# Fitting a minibinder to a winged helix-turn-helix regulator

How can a small protein grip a surface crowded with positive charge? That was the problem posed by this winged helix-turn-helix transcriptional regulator from Acidobacteriota, whose long, flexible arginine and lysine side chains stood among polar groups and small nonpolar patches.

Target sequence: MKPDDHLFLRIADRLKALSDPNRLKILHALEHHEMCVSEIRDLIGGSQANVSKHLARMRQSGLLEARREGTNVYYRVADSTAFAVCRTVCDALESQAVTERDALARGRAAAGGQIR

Starting binder, 63 residues: GLEAYLEETLEALLEEARANDDDDDDDDEEFIVSAVMIAFVDQFGPRGEKLARRILRRILAQQ

This is the structural model for those sequences.
């Protein structure tokens, strides 16, 4: 029985919560703002059920928390370190895009506009 | 009455939650309850949440 199995499960759970385009959109939108469910639904589209499942996943994983104000419920980021994870991946993707763009530009230059 | 209305409403929300399967949904009752209750509170506000949650767990126990 390994002492760190619980930690690995928690890390995997957090990363699974980030591994969805709509959940990444939600996280990004909440970086500087709280939002209620209807505002989040307007942002990402889809059914109420789909949005509610995204929010349940993110709250269960510790990424988001809910705050009640009167008859309204607002969601906010509970774990801001998620932004550092996402930024690291984003920076890597941007670096790859630059490398690919430069390679394509070299290929076009080598072809010298001779292609018709 | 109120409880009958809530039961019908919660059964509909539960059906919708189960129909929209995602890659992380592994039949965890607590996840399903959380998702259905988020949808319920969004639609009807937080009033009655305790009663609705109790009815929802009863529905799940009958399955």
């Amino acid at each position: 029985m390994k002492p760190d199995d619980h930690l690995f499960l928690r890390i995997a759970d957090r990363l699974k919560a980030l591994s969805d385009p709509n959940r990444l959109k939600i996280l990004h939108a909440l970086e500087h703002h709280e939002m209620c469910v209807s505002e989040i639904r307007d942002l990402i589209g889809g059914s109420q059920a789909n949005v509610s499942k995204h929010l349940a996943r993110m709250r269960q994983s510790g990424l988001l928390e809910a705050r009640r104000e009167g008859t309204n419920v607002y969601y906010r980021v509970a774990d801001s370190t998620a932004f550092a994870v996402c930024r690291t991946v984003c920076d890597a993707l941007e670096s790859q895009a630059v490398t690919e763009r430069d390679a394509l530009a070299r290929g076009r230059a080598a072809a010298g506009g001779q292609i018709r | 009455g109120l409880e009958a209305y809530l039961e019908e409403t919660l059964e509909a929300l539960l059906e919708e939650a189960r129909a929209n399967d995602d890659d992380d949904d592994d039949d965890d009752e607590e996840f399903i309850v959380s998702a259905v209750m988020i949808a319920f509170v969004d639609q009807f506000g937080p009033r009655g949440e305790k009663l609705a949650r109790r009815i929802l767990r009863r529905i799940l126990a009958q399955q």

Nothing was measured at the bench: every structure and outcome here came from computational prediction. A script chose the mutations, and each candidate was built from, and compared with, the best design so far, the incumbent.

## Asparagine 20 to glutamate and serine 34 to aspartate

In a binder loop, Asn20 lay against the target's Asn50 and made a backbone hydrogen bond to its Lys53. Ser34, on the binder's second helix, only grazed target Ala56 and Arg59. With both mutations, predicted binding was greatly improved, and this candidate became the incumbent.

Glu20 hydrogen-bonded to target Ser47 and rested against Ala49, Asn50 and Lys53. Asp34 formed a salt bridge with target Arg59 and a hydrogen bond with Gln60. Added negative charge plausibly suited this basic surface, though neither mutation was tried alone.

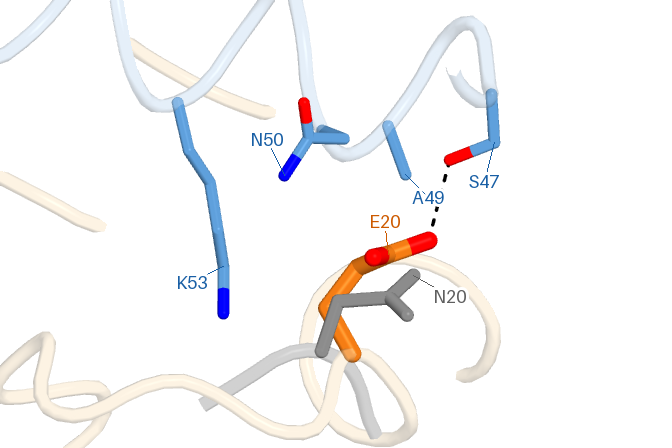
Asparagine 20 to glutamate, with the old side chain gray, the new one orange, and target Ser47, Ala49, Asn50 and Lys53 blue. Each close-up shows one of several predicted models, with close polar atoms joined by dashes; the description keeps to bonds found in a majority of the models.

## Aspartate 26 to leucine

Asp26, in the binder's acidic loop, formed a salt bridge with target Lys53. Leucine here was predicted to weaken binding sharply.

It packed against target Lys53 and Arg57, while binder Phe31 lost touch with target Lys53 and Ala56. Nonpolar contact apparently could not replace the charge pair, even with binder Asp27 now reaching the lysine.

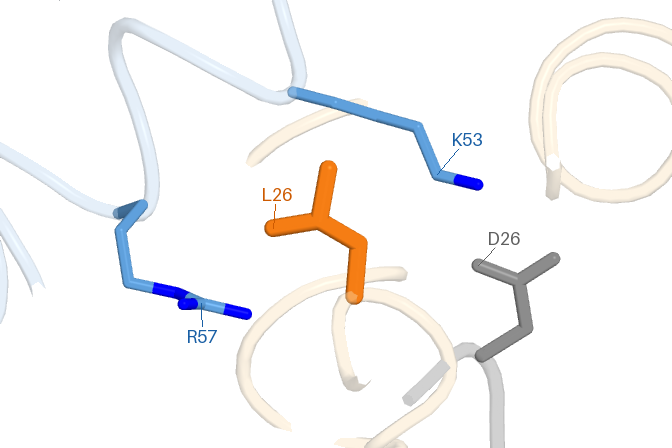
Aspartate 26 to leucine near target Lys53 and Arg57, with the old binder laid onto the new pose.

## Aspartate 26 to serine

The next candidate exchanged that same partner of target Lys53 for a small polar residue. Predicted affinity was lower, though the drop was smaller than with leucine.

Ser26 merely brushed target Arg57. The missing salt bridge was again the likely cost.

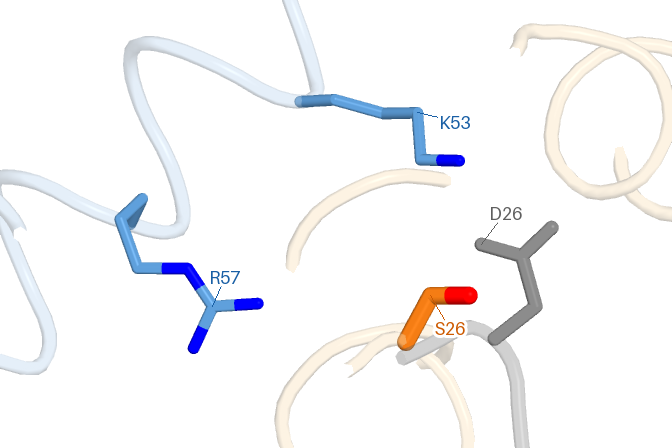
Aspartate 26 to serine, beside target Lys53 and Arg57.

## Phenylalanine 31 to histidine and aspartate 34 to serine

On the binder's second helix, Phe31 covered target Lys53, Ala56 and Arg57, while Asp34 engaged target Arg59 and Gln60. Together, these mutations were predicted to destabilize the complex severely.

His31 kept those neighbors and hydrogen-bonded to the target's Lys53 backbone. Ser34 touched target Ala56 and hydrogen-bonded to Arg59, but the salt bridge was gone, as was that of binder Asp26. Either mutation could have been responsible.

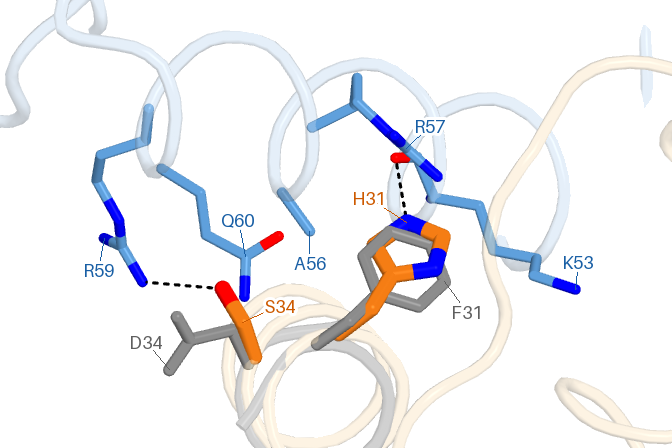
Phenylalanine 31 to histidine and aspartate 34 to serine, with target Lys53, Ala56, Arg57, Arg59 and Gln60.

## Aspartate 42 to histidine

Late in the second helix, binder Asp42 touched target Val37 and hydrogen-bonded to Gln48. Histidine left predicted binding much reduced.

The ring preserved both interactions and also reached target Ser38. However, binder Ala39 lost its packing against target Gln48, and binder Val41 lost target Val73. The bulkier, uncharged residue may have unseated this end of the helix.

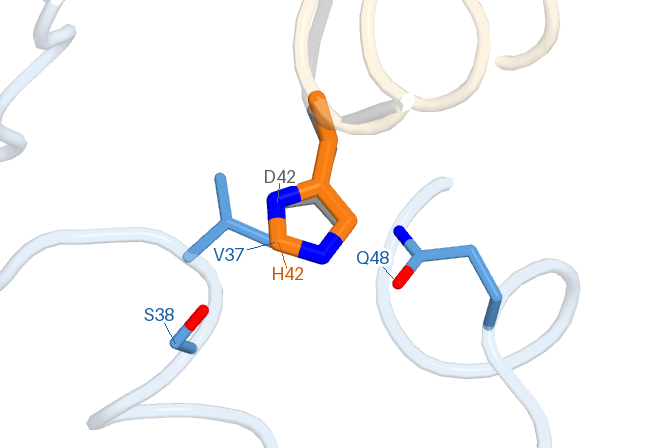
Aspartate 42 to histidine, among target Val37, Ser38 and Gln48.

## Aspartate 26 to glutamate and glutamate 30 to tryptophan

Binder Asp26 paired with target Lys53, and Glu30, early in the second helix, shared a backbone hydrogen bond with target Gln60. For this candidate, predicted affinity was far lower.

Glu26 only skimmed target Arg57, and Trp30 scarcely met Gln60. Keeping the charge at 26 had not kept the salt bridge, perhaps because reach mattered too, but the two mutations' effects could not be separated.

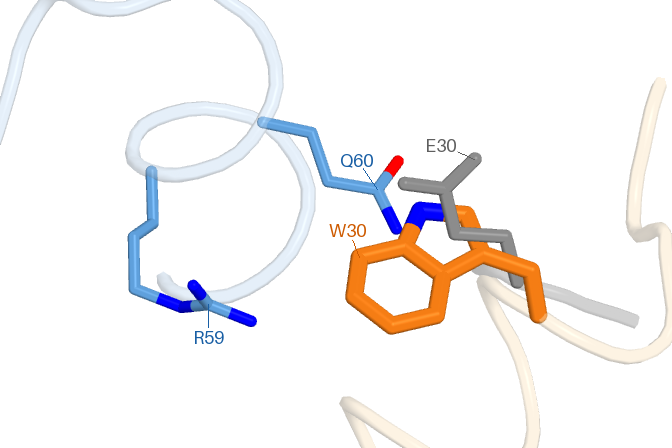
Glutamate 30 to tryptophan, near target Arg59 and Gln60.

## Phenylalanine 31 to histidine

Here the binder's ring over target Lys53, Ala56 and Arg57 was changed by itself. That alone was predicted to weaken binding greatly.

His31 again hydrogen-bonded to the target's Lys53 backbone, and added contact with Gln60, yet binder Asp22 and Asp26 both lost their bridges to that lysine. A polar ring probably made a poorer cover for alanine and the hydrocarbon stems of lysine and arginine.

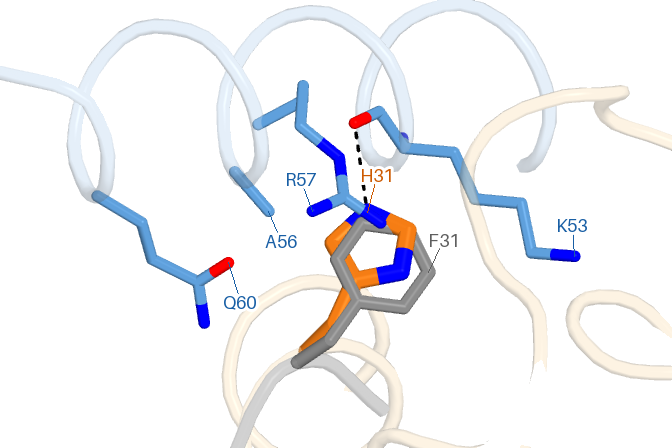
Phenylalanine 31 to histidine, against target Lys53, Ala56, Arg57 and Gln60.

## Aspartate 25 to leucine

Asp25, in the binder's acidic loop, had only glancing contact with target Arg57. With leucine, predicted binding was reduced.

Leu25 settled against target Lys53 and Arg57, while binder Asp24 and Asp26 lost their salt bridges to those residues. The new packing seemed to come at the neighbors' expense.

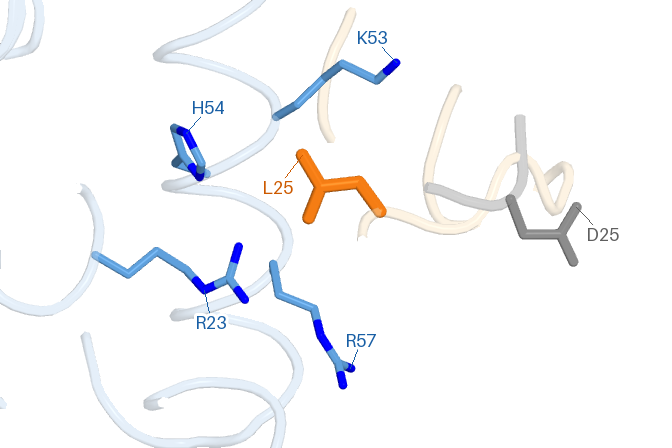
Aspartate 25 to leucine near target Arg23, Lys53, His54 and Arg57, with the old binder laid onto the new pose.

## Alanine 35 to leucine and proline 46 to glutamate

Binder Ala35, midway along the second helix, sat against target Lys53. Pro46, in the following loop, lay on target Arg68 and Thr71. The pair was predicted to destabilize the complex badly.

No reliable arrangement of the two proteins emerged. Crowding at 35 was one possible cause, but the glutamate's share remained unknown.

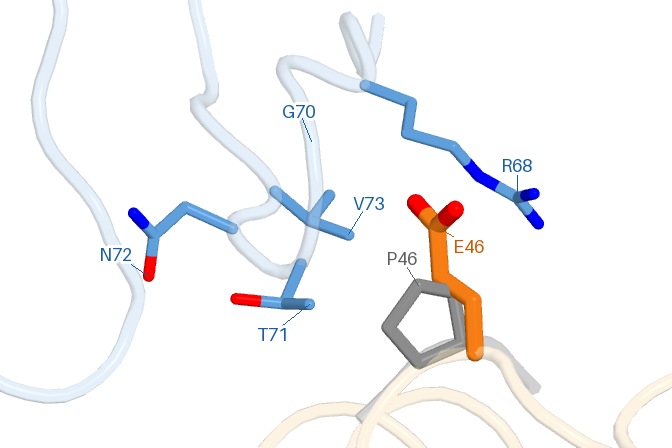
Proline 46 to glutamate near target Arg68, Gly70, Thr71, Asn72 and Val73, with the variant laid onto the earlier design's pose.

## Alanine 17 to tyrosine

Ala17, on the binder's first helix, made a backbone hydrogen bond to target Lys53. Predicted affinity was much lower with tyrosine.

Tyr17 retained that bond and leaned on the lysine, but binder Asp24 and Asp26 lost their salt bridges to target Arg57 and Lys53. The large ring may have disturbed the loop's approach.

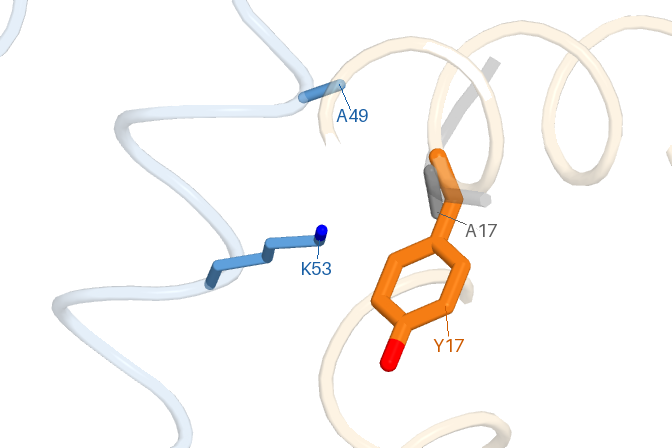
Alanine 17 to tyrosine, beside target Ala49 and Lys53.

## Glutamate 16 to valine

Also on the first helix, binder Glu16 hardly reached target Ala49. Valine was predicted to weaken binding substantially.

It was just as peripheral, so local contacts did not explain the result. The binder's Asp26 bridge to target Lys53 disappeared, and lost negative charge or valine's weaker preference for helices may have contributed.

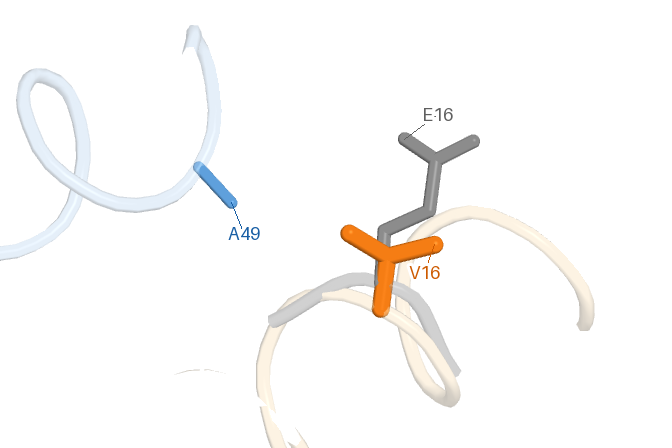
Glutamate 16 to valine, near target Ala49.

## Alanine 35 to lysine

This candidate changed only the binder alanine that nestled against target Lys53. Predicted binding was drastically reduced.

The model found no convincing way to place the binder. Charge repulsion was plausible, but since the leucine-bearing candidate had behaved alike, lack of room was the simpler shared explanation.

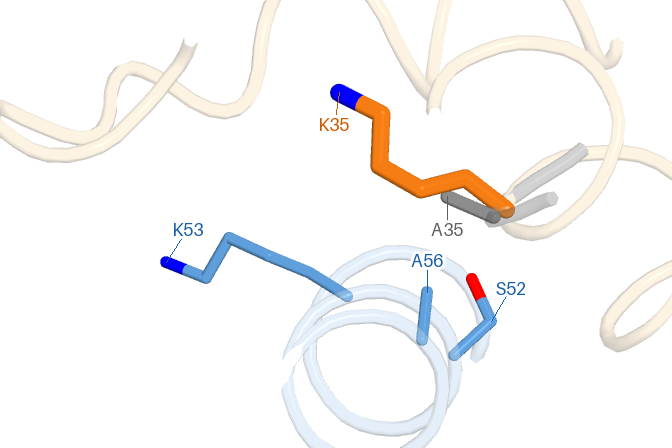
Alanine 35 to lysine, by target Ser52, Lys53 and Ala56.

## Aspartate 26 to serine and phenylalanine 31 to leucine

Binder Asp26 bridged to target Lys53, and Phe31 lay across that lysine, Ala56 and Arg57. The combination was predicted to destabilize the complex.

Ser26 again just grazed target Arg57, while Leu31 contacted Ala56, Arg57 and Gln60 but not Lys53. The setback resembled that of serine alone, suggesting that nonpolar leucine was better tolerated at 31 than histidine.

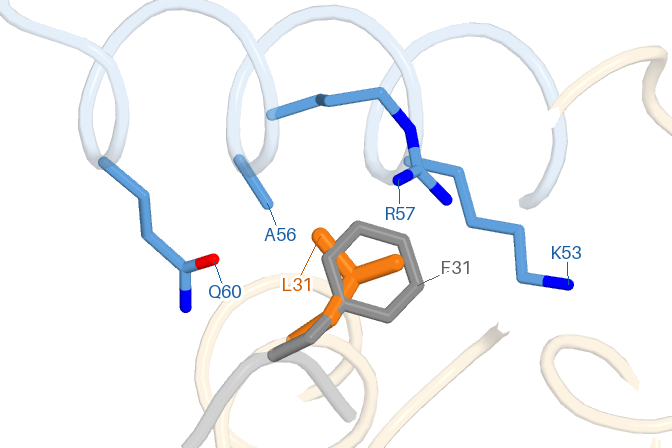
Phenylalanine 31 to leucine, with target Lys53, Ala56, Arg57 and Gln60.

## Alanine 39 to proline

Within the second helix, binder Ala39 touched target Gln48 and made a backbone hydrogen bond to Ser52. Proline gave a far lower predicted affinity.

No trustworthy bound structure resulted. Lacking an amide hydrogen, proline probably distorted the helix where it ran close to the target.

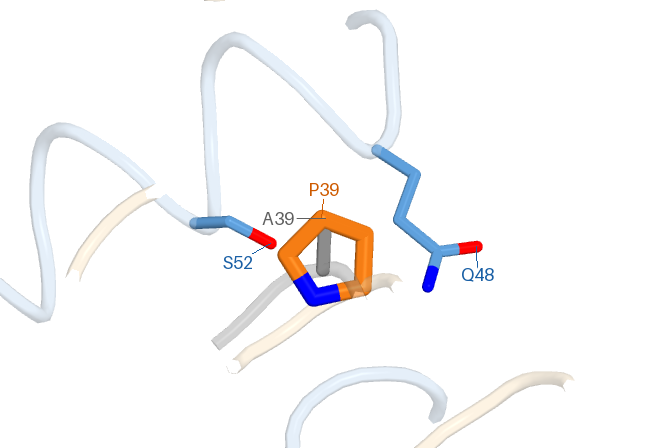
Alanine 39 to proline, next to target Gln48 and Ser52.

## Isoleucine 38 to serine

From the same helix, binder Ile38 fitted among target Ser52, Leu55, Ala56 and Tyr75. Serine was predicted to weaken binding dramatically.

The binder's placement became uncertain. A small hydroxyl side chain presumably left this largely hydrophobic patch unfilled, removing an anchor.

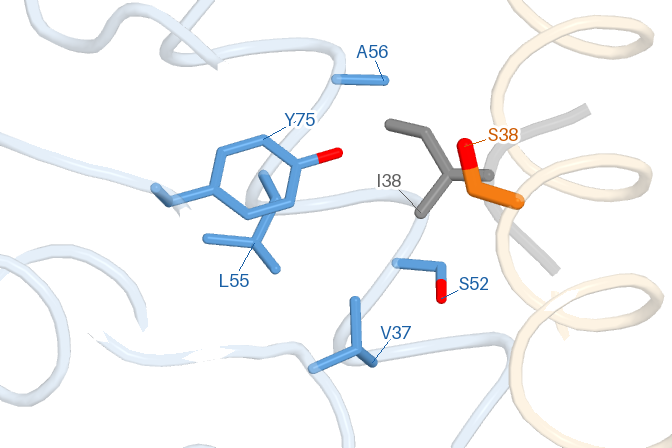
Isoleucine 38 to serine, amid target Val37, Ser52, Leu55, Ala56 and Tyr75.

## Proline 46 to threonine

Binder Pro46 rested on target Arg68 and Thr71, at the hairpin that forms the wing. With threonine, predicted binding was improved, and this candidate became the incumbent.

Thr46 still packed against target Thr71, now with a hydrogen bond between their backbones, and also hydrogen-bonded to the backbone of target Gly70. Its hydroxyl and free amide likely suited this exposed turn, outweighing the new proximity of binder Arg53 to target Arg68.

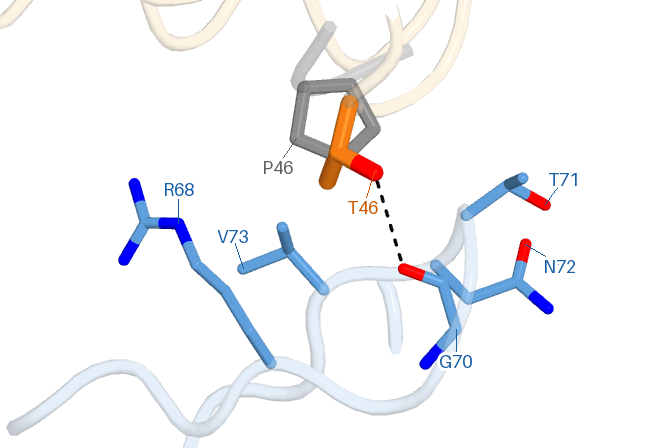
Proline 46 to threonine, beside target Arg68, Gly70, Thr71, Asn72 and Val73.

## The resulting design

The best design overall carried asparagine 20 to glutamate, serine 34 to aspartate and proline 46 to threonine. Its interface was modelled with confidence, and its predicted affinity was far higher than at the start.

Final binder: GLEAYLEETLEALLEEARAEDDDDDDDDEEFIVDAVMIAFVDQFGTRGEKLARRILRRILAQQ

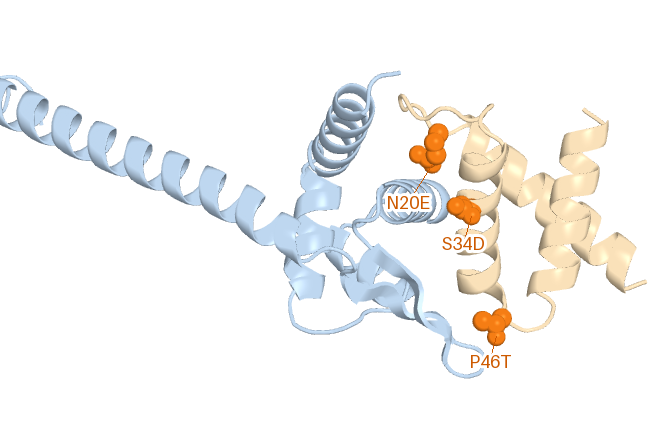
The whole final complex, with the target pale blue, the binder pale orange, and side chains that differ from the start as orange spheres.

## What this target asked of a binder

The predictions favored a closely fitted second helix: hydrophobic Ile38 against target Leu55 and Tyr75, nonpolar Phe31 over target Ala56, small alanines at 35 and 39, and compact Asp42 beside target Gln48.

Around it, they favored well-placed acids. Binder Asp22 and Asp26 paired with target Lys53, and binder Asp24 with target Arg57. Glu20 and Asp34, introduced together, reached target Ser47 and Arg59 respectively. At the wing, threonine at binder position 46 supplied hydrogen bonds to the target's backbone.

The predictions argued against bulk at binder positions 17, 35 and 42, polar replacements at 31 and 38, proline at 39, and trading the acids at 16, 25 or 26 for hydrophobic residues. New contacts were a poor bargain when they came with the loss of the salt bridges around the target's Lys53.